A binder to this phage tail assembly protein faced a mixed chemical surface: helices and a short loop on which acidic side chains lay among hydrophobic ones. Covering such a surface sheds water favourably from nonpolar groups, but at a cost for charged ones.

The target sequence was: MSHQIQIYRSIPLQFPIKDGEGKDITELKIRRAKVADIKQMSNFKGTDADKEIYMLSLLTGLVPEDFDAMDIADYAKVQAALADMQKGK

The starting antibody Fv was: VH: EVKLEESGGGLVQPGRSMKLSCVASGFDQSVYYANWVRQSPEKGLEWIAQIKTLLWMFETYYSDSVKGRFTISRDDSKSSVYLQMKNLRSEDMGIYYCTWLLMYETNWGQGTSVTVSS VL: DVVMTQTPLSLPVSLGDQASISCRSSQSLVDSFGYNELHWYLQKPGQSPKLLIHRASNRASGVPDRFSGSGSGTDFTLKISRVEAEDLGVYFCSQNLQRPWTFGGGTKLELK

Predicted complex (target, then binder):
Amino acid sequence: MSHQIQIYRSIPLQFPIKDGEGKDITELKIRRAKVADIKQMSNFKGTDADKEIYMLSLLTGLVPEDFDAMDIADYAKVQAALADMQKGK
Amino acid sequence: EVKLEESGGGLVQPGRSMKLSCVASGFDQSVYYANWVRQSPEKGLEWIAQIKTLLWMFETYYSDSVKGRFTISRDDSKSSVYLQMKNLRSEDMGIYYCTWLLMYETNWGQGTSVTVSS
Amino acid sequence: DVVMTQTPLSLPVSLGDQASISCRSSQSLVDSFGYNELHWYLQKPGQSPKLLIHRASNRASGVPDRFSGSGSGTDFTLKISRVEAEDLGVYFCSQNLQRPWTFGGGTKLELK
Repeated sequence: MSHQIQIYRSIPLQFPIKDGEGKDITELKIRRAKVADIKQMSNFKGTDADKEIYMLSLLTGLVPEDFDAMDIADYAKVQAALADMQKGK
Repeated sequence: EVKLEESGGGLVQPGRSMKLSCVASGFDQSVYYANWVRQSPEKGLEWIAQIKTLLWMFETYYSDSVKGRFTISRDDSKSSVYLQMKNLRSEDMGIYYCTWLLMYETNWGQGTSVTVSS
Repeated sequence: DVVMTQTPLSLPVSLGDQASISCRSSQSLVDSFGYNELHWYLQKPGQSPKLLIHRASNRASGVPDRFSGSGSGTDFTLKISRVEAEDLGVYFCSQNLQRPWTFGGGTKLELK
């Protein structure tokens, strides 16, 4: 019994952001983190926020600039979703 | 409406113990890093301790001045962070603030006073 | 530890004056993304510190545009174009690039 585990969560943004081409980003799709992602985050040089943004860029395919443009309320929802997935949800 | 309420301060003799509490509401504190920062006339603002989120397995950090004597902890089900202070010294005197950090956003309480006197 | 040095320690002003406060760090505050992790706080009398400027030049929500921050690396400046009575208090710079997180000694903005 072998299943490909591909789990992501879609997180709608209350305050859309623009990508580098000027298109609206209105939701994020975030895949589940693996141990390798946590190691990459931990080894990244920077503040704790920098490390988290780096890992989120790996999990979502967004670039760090996109997170800097994000409303803090939306960023908190992204972090809450990541925490939920870490609990196995 | 963000609300932070520190408690547990007061007068304490050197060598004794004290526990500070901070209750947060109005935001999802479980994704914020919690810190204690103290302020005294002699040393100004001094970062004391941090406890991270579940993402970081609640990892803790301490300034060298308090390492081994103070313990930070959190209870996300009570929206609270704590600072257990043991073997208090006169240099620990000051106003203690809880702070909650997400990225660059920082919420500060109004502080609780700790007086260490014989 | 990263040492944060503010000058001046006291800055007497008249209302309407321009004010300038310097903060220097003993090490570069540039992070891996190129941001300067230098932050400014204002503590009004009887209050806790409140964030004024993050990452050297970004005003926090609700902060008037008469406040501006500049600088990079190790040298940073906070400017107030026209001081108002509500701006009086103690200004602190801080860094959170490296633990322990450290603060400047403060600059008291006060009336002449």

Structures were modelled, and each gain, loss or retention of binding was assessed by computation, not measurement. Numbering is sequential along each chain, and residues without a heavy-chain or light-chain label belong to the target.

The first step combined heavy-chain L54W and W56M. The leucine had contacted Gln86 and Lys87, while the tryptophan lay against Met41 and Lys51 and hydrogen-bonded to Glu52. A large predicted loss followed, so the starting sequence remained the working design. The new tryptophan reached Ala83 and the methionine touched Ile38 and Met41, but the bond to Glu52 was gone, a plausible though unisolated cause.

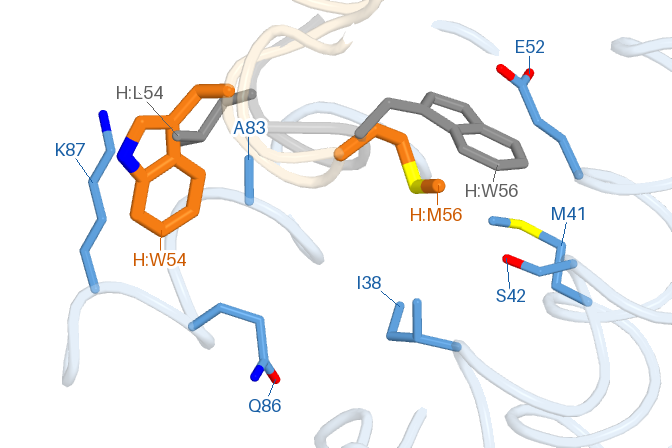
Heavy-chain L54W and W56M are shown near Met41, Glu52 and Gln86, with old side chains gray, new ones orange and target residues blue. Only one of the repeated predictions is pictured each time, with dashes for its possible hydrogen bonds; only those that persist from model to model count as bonds in the text.

Heavy-chain K52E replaced a lysine that formed a salt bridge with Asp48. The result was a predicted loss. The glutamate put its negative charge beside that same aspartate, probably turning attraction into repulsion.

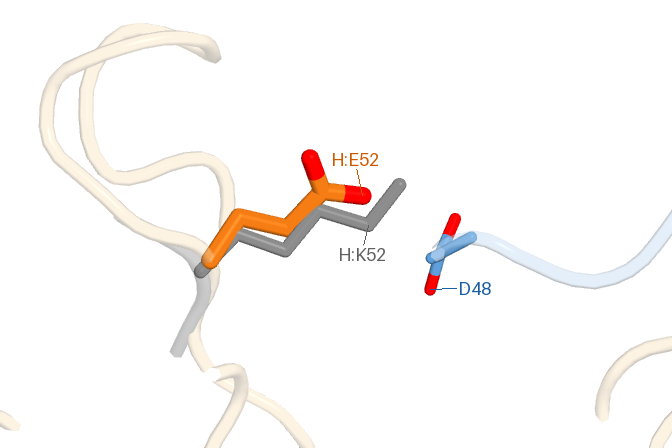
Heavy-chain K52E is shown beside Asp48.

Heavy-chain L54K changed the leucine near Gln86 and Lys87, while light-chain R99A changed another salt-bridge partner of Asp48. Predicted binding was essentially unchanged, and neither edit was kept. The lysine sat near the like-charged Lys87 and the alanine made no lasting contact. The arginine's bridge thus appeared dispensable, perhaps because heavy-chain Lys52 still paired with Asp48.

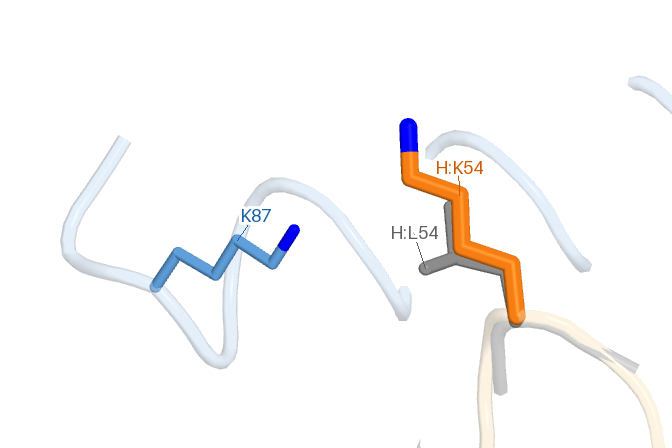
Heavy-chain L54K is shown near Lys87, with the old binder overlaid on the new pose.

Heavy-chain M57F exchanged a methionine that only grazed Gln86. It brought a predicted gain and entered the working design. The phenylalanine merely brushed Ile38 and Gln86, so the contacts did not explain the improvement.

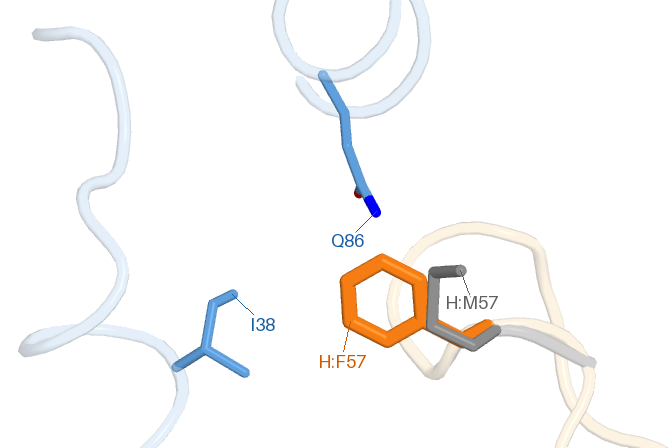
Heavy-chain M57F is shown with Ile38 and Gln86.

The next step paired heavy-chain M103R with light-chain S32D. The methionine had rested against Ala49, Ile53, Ile72 and Tyr75; the serine touched Phe44 and hydrogen-bonded to the Lys45 backbone. The pair gave a predicted gain and was carried forward. The arginine retained contact with Ile53 and formed salt bridges with Asp50 and Asp68, while the aspartate added packing and a backbone-to-backbone bond with Lys45. Arginine's aliphatic stem and charged tip probably suited a hydrophobic patch bordered by acids, although either edit could have contributed.

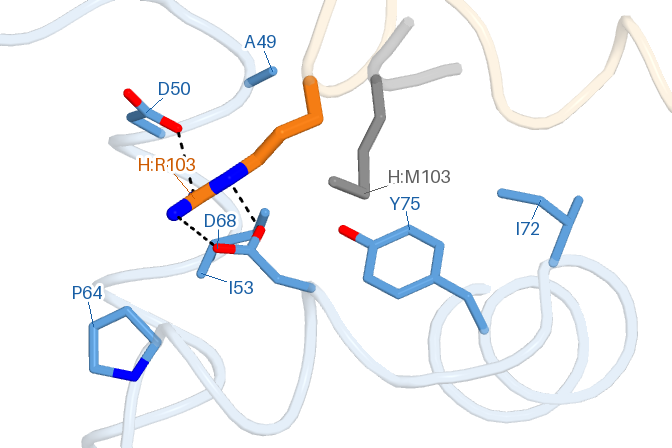
Heavy-chain M103R is shown among Asp50, Ile53, Asp68 and Tyr75.

Heavy-chain L54F altered a leucine that by then had no stable contact, and light-chain D31S an aspartate close to Asp50. This produced a predicted gain, and both joined the working design. The phenylalanine lay along Gln79, Ala80 and Ala83, and the serine skimmed Lys45 and Gly46. Better coverage of the helix, relief of charge repulsion or both may have been responsible.

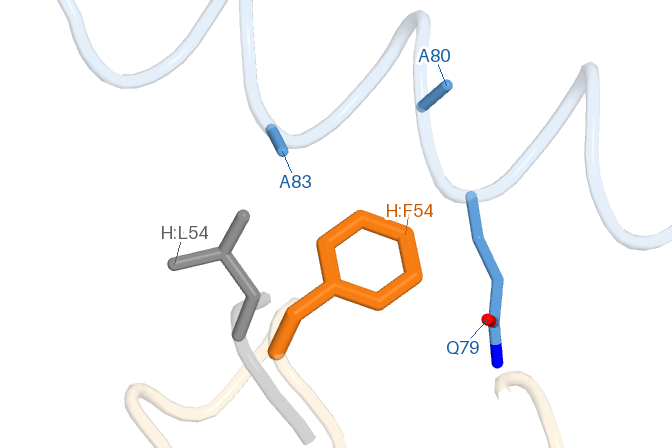
Heavy-chain L54F is shown with Gln79, Ala80 and Ala83.

Heavy-chain Y33S replaced a tyrosine that leaned on Asp48 and Ala49 and hydrogen-bonded to Glu52. A predicted loss resulted. Serine made no persistent contact, presumably because its hydroxyl could not reach Glu52 without the intervening ring.

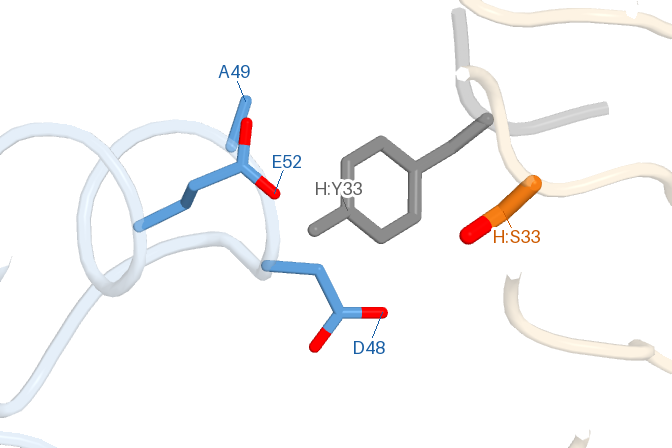
Heavy-chain Y33S is shown with Asp48, Ala49 and Glu52.

Heavy-chain Q29S, at a position without regular target contact, accompanied light-chain R99K, at the arginine paired with Asp48. Predicted binding held level, and the working design stayed as it was. The serine remained unengaged and the lysine preserved the salt bridge, consistent with two tolerant positions.

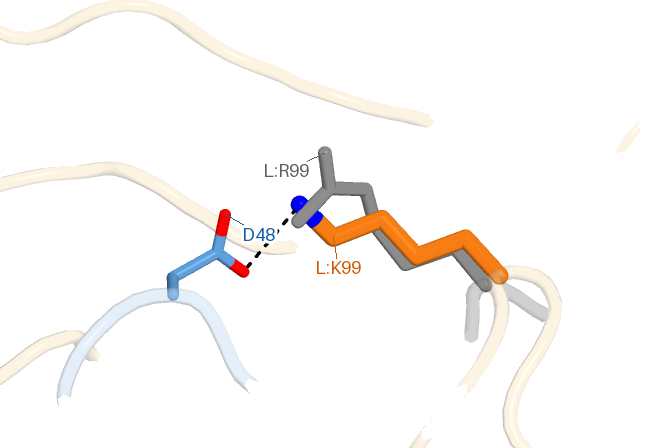
Light-chain R99K is shown beside Asp48.

Light-chain N96K and L97D changed an asparagine marginally touching Thr47 and a leucine resting on Lys45 and Gly46. Together they incurred a predicted loss. Both new side chains met the loop only glancingly. Losing the leucine's packing may have outweighed the new backbone hydrogen bonds from light-chain Ser28 and Val30 to the target's Lys45.

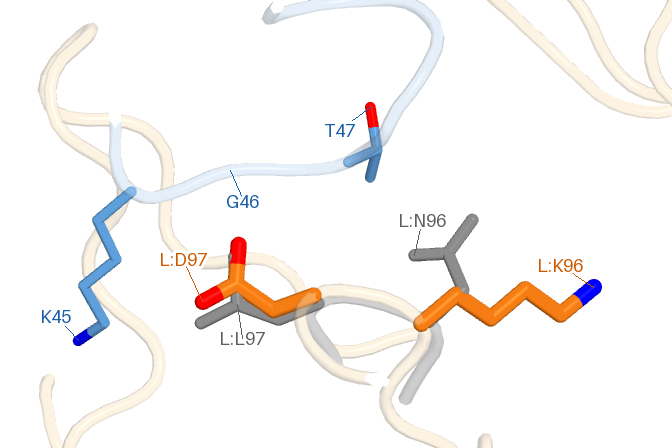
Light-chain N96K and L97D are shown near Lys45, Gly46 and Thr47.

Heavy-chain R103I and light-chain R55W replaced two arginines, the former bridging Asp50 and Asp68 and the latter Asp50. The predicted loss was large. Isoleucine touched Ala49 and Tyr75, whereas tryptophan found no consistent partner. The likely cost was leaving these acids without their counter-charges, though the share of each edit was unresolved.

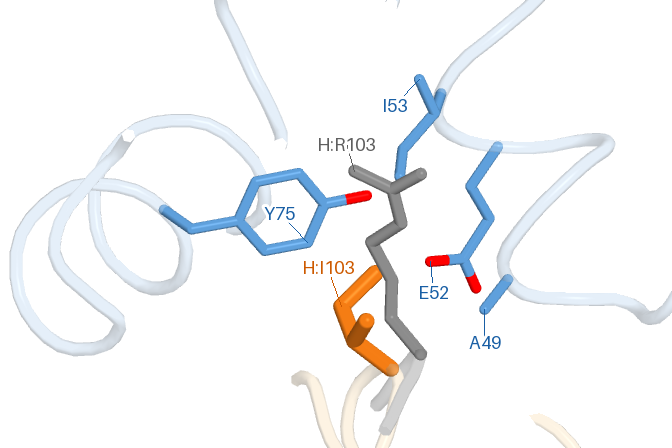
Heavy-chain R103I is shown near Ala49, Ile53 and Tyr75, with the old binder overlaid on the new pose.

Light-chain D32Q and Y35H altered the aspartate held against Phe44 and Lys45 and a tyrosine at the fringe of Asp50, Glu65 and Asp68. The step ended in a predicted loss. The pose shifted and the histidine stayed peripheral. Glutamine kept a hydrogen bond to Lys45 but lacked the backbone-to-backbone bond and the Phe44 contact, suggesting a looser hold on the loop.

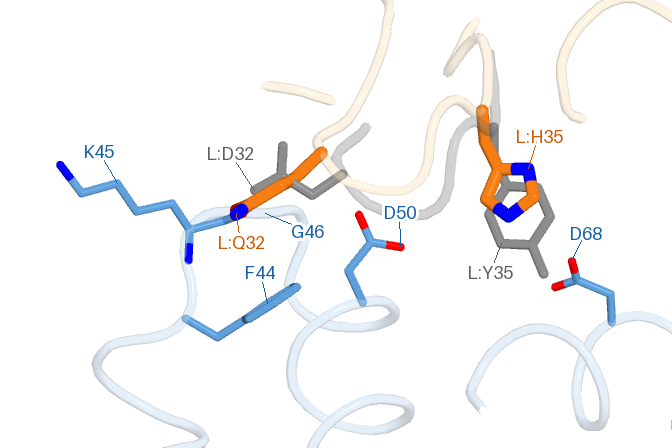
Light-chain D32Q and Y35H are shown near Phe44, Lys45 and Asp68, with the old binder overlaid on the new pose.

Heavy-chain V31N and L55S exchanged a valine lying on Ala76 and Gln79 and a leucine set among Glu52, Gln79, Leu82 and Ala83. They caused a large predicted loss. The new residues made backbone hydrogen bonds to Gln79 and Gln86 respectively, but covered less of the helix, and heavy-chain Lys52 lost its bridge to Asp48. Polar contacts apparently could not replace the nonpolar packing.

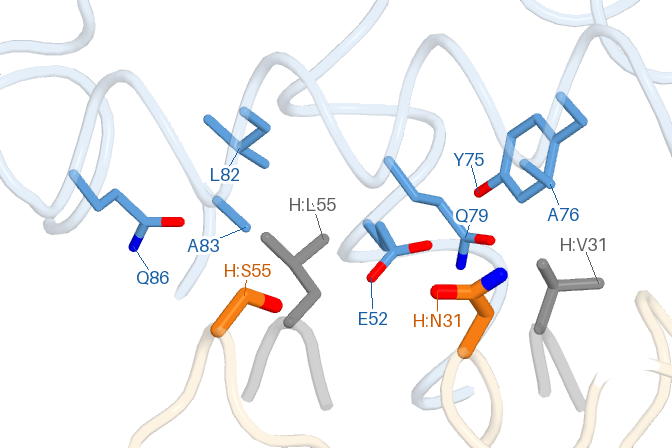
Heavy-chain V31N and L55S are shown with Ala76, Gln79, Leu82, Ala83 and Gln86.

Heavy-chain L101K changed a leucine with no sustained target contact. Neither gain nor loss was predicted, and the edit was not retained. The lysine likewise stayed clear of the target, probably too distant for its charge to matter.

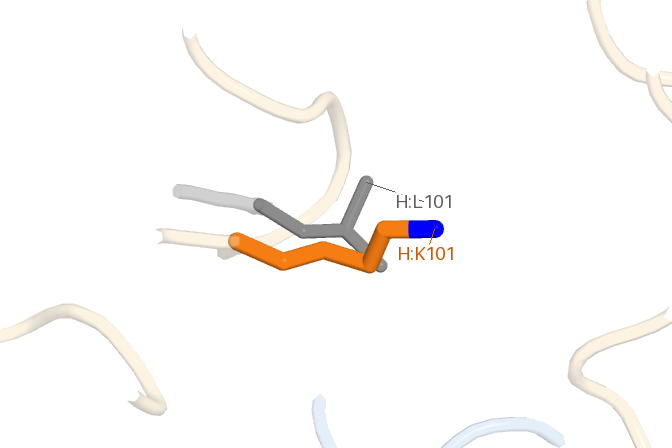
Heavy-chain L101K is shown with no target residue close enough to draw.

Heavy-chain D28E lengthened an aspartate at the edge of Ile72 and Ala76. The predicted effect was neutral, leaving the working design unchanged. Glutamate settled against Ile72, but this peripheral contact seemed to add little.

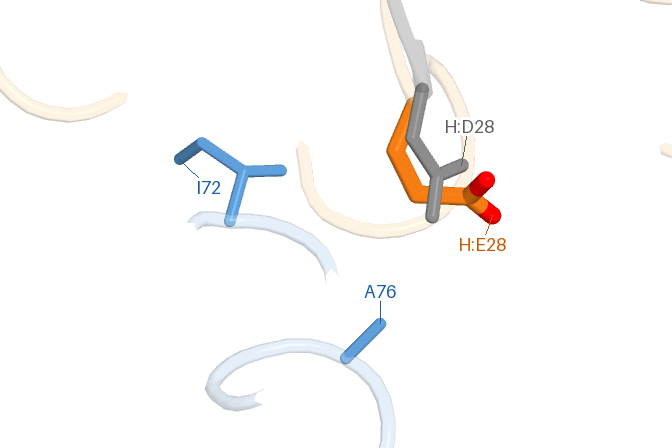
Heavy-chain D28E is shown with Ile72 and Ala76.

Heavy-chain R103G changed the arginine bridging Asp50 and Asp68, and light-chain F33L a ring surrounded by Phe44, Asp50, Ile53, Tyr54 and Pro64. A large loss was predicted. Glycine offered no salt bridges, and leucine reached only Phe44 and Asp50. Lost charge pairing and a less completely filled pocket probably both contributed.

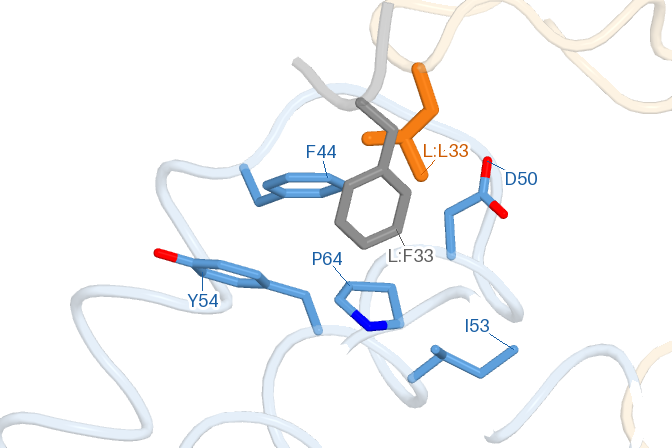
Light-chain F33L is shown among Phe44, Asp50, Ile53, Tyr54 and Pro64.

Light-chain Y35K and L97K replaced the tyrosine bordering Asp50, Glu65 and Asp68 and the leucine on Lys45 and Gly46. The outcome was a large predicted loss. The binder moved, and the lysines only skirted Asp68 and Thr47 respectively. As with light-chain L97D, a charged residue may have been a poor substitute for leucine against the loop, although neither substitution was tested alone.

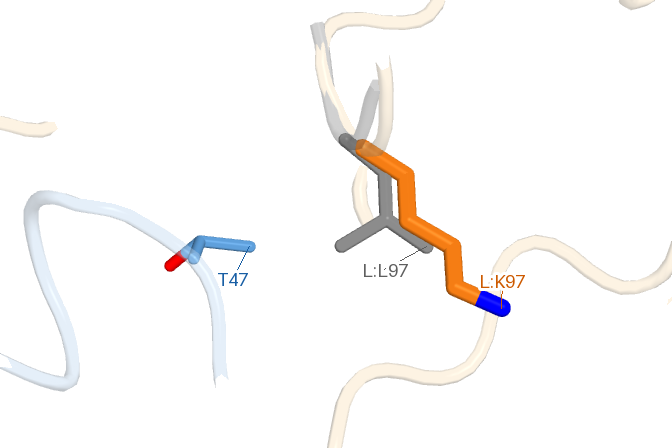
Light-chain L97K is shown near Thr47, with the old binder overlaid on the new pose.

Heavy-chain Y33T and light-chain D32N altered the tyrosine bonded to Glu52 and the aspartate bonded to Lys45. This step gave a large predicted loss. In a shifted pose, threonine had no stable contact, and asparagine stayed on the loop without the backbone-to-backbone bond. The earlier serine result suggested that removing the tyrosine explained at least part of the decline.

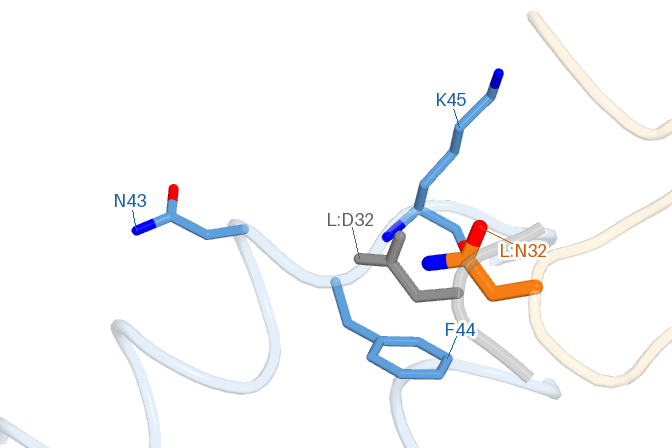
Light-chain D32N is shown with Asn43, Phe44 and Lys45.

Heavy-chain R103L and light-chain D32P replaced the arginine paired with Asp50 and Asp68 and the aspartate on Phe44 and Lys45. Predicted binding suffered a large loss. The pose changed, and leucine made the hydrophobic contacts once made by methionine, without salt bridges. Proline, which lacks a backbone amide hydrogen, touched Lys45 and Gly46 without hydrogen bonding. Packing alone seemed unable to make up for the missing polar interactions.

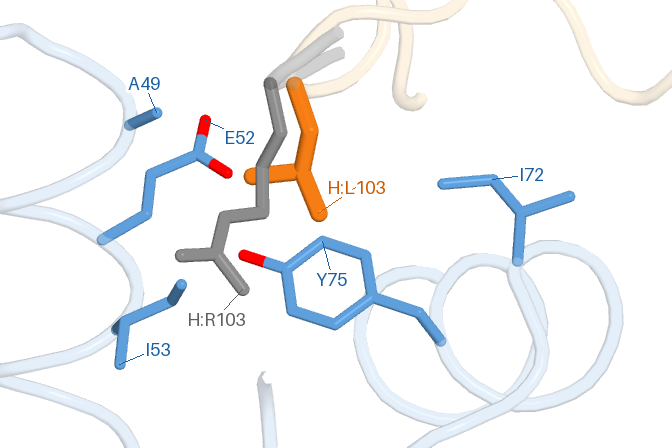
Heavy-chain R103L is shown near Ala49, Ile53, Ile72 and Tyr75, with the old binder overlaid on the new pose.

The best design overall emerged from the sixth step and carried heavy-chain L54F, M57F and M103R with light-chain D31S and S32D. It showed a large predicted gain over the start, and its interface was modelled with confidence.

Its sequence was: VH: EVKLEESGGGLVQPGRSMKLSCVASGFDQSVYYANWVRQSPEKGLEWIAQIKTFLWFFETYYSDSVKGRFTISRDDSKSSVYLQMKNLRSEDMGIYYCTWLLRYETNWGQGTSVTVSS VL: DVVMTQTPLSLPVSLGDQASISCRSSQSLVSDFGYNELHWYLQKPGQSPKLLIHRASNRASGVPDRFSGSGSGTDFTLKISRVEAEDLGVYFCSQNLQRPWTFGGGTKLELK

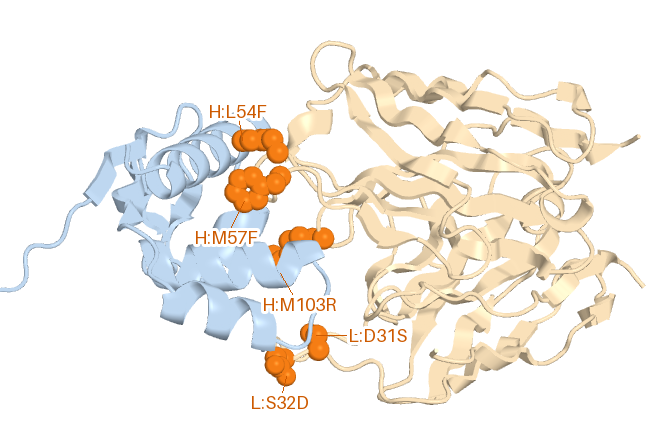
The final complex is shown with the target pale blue, the binder pale orange and side chains that differ from the start as orange spheres.

The predictions favoured positive charges placed directly against the target's acids: heavy-chain Lys52 at Asp48, and heavy-chain Arg103 between Asp50 and Asp68, supported by light-chain Arg55. They favoured aromatic hydrogen-bond donors for Glu52, supplied by heavy-chain Tyr33 and Trp56, and nonpolar cover for the helix around Gln79, supplied by heavy-chain Val31, Phe54 and Leu55. Light-chain Phe33 filled the pocket beside Tyr54, while light-chain Asp32 and Leu97 held the loop through hydrogen bonds and packing. Heavy-chain Phe57 was also preferred, for no evident structural reason. Many of these preferences rested on paired edits and so remained inferences. The changes to avoid were an acid facing Asp48, uncharged replacements for the arginines at Asp50, and smaller or more polar residues at the packed positions; added positive charge without an acid to pair with brought no predicted benefit.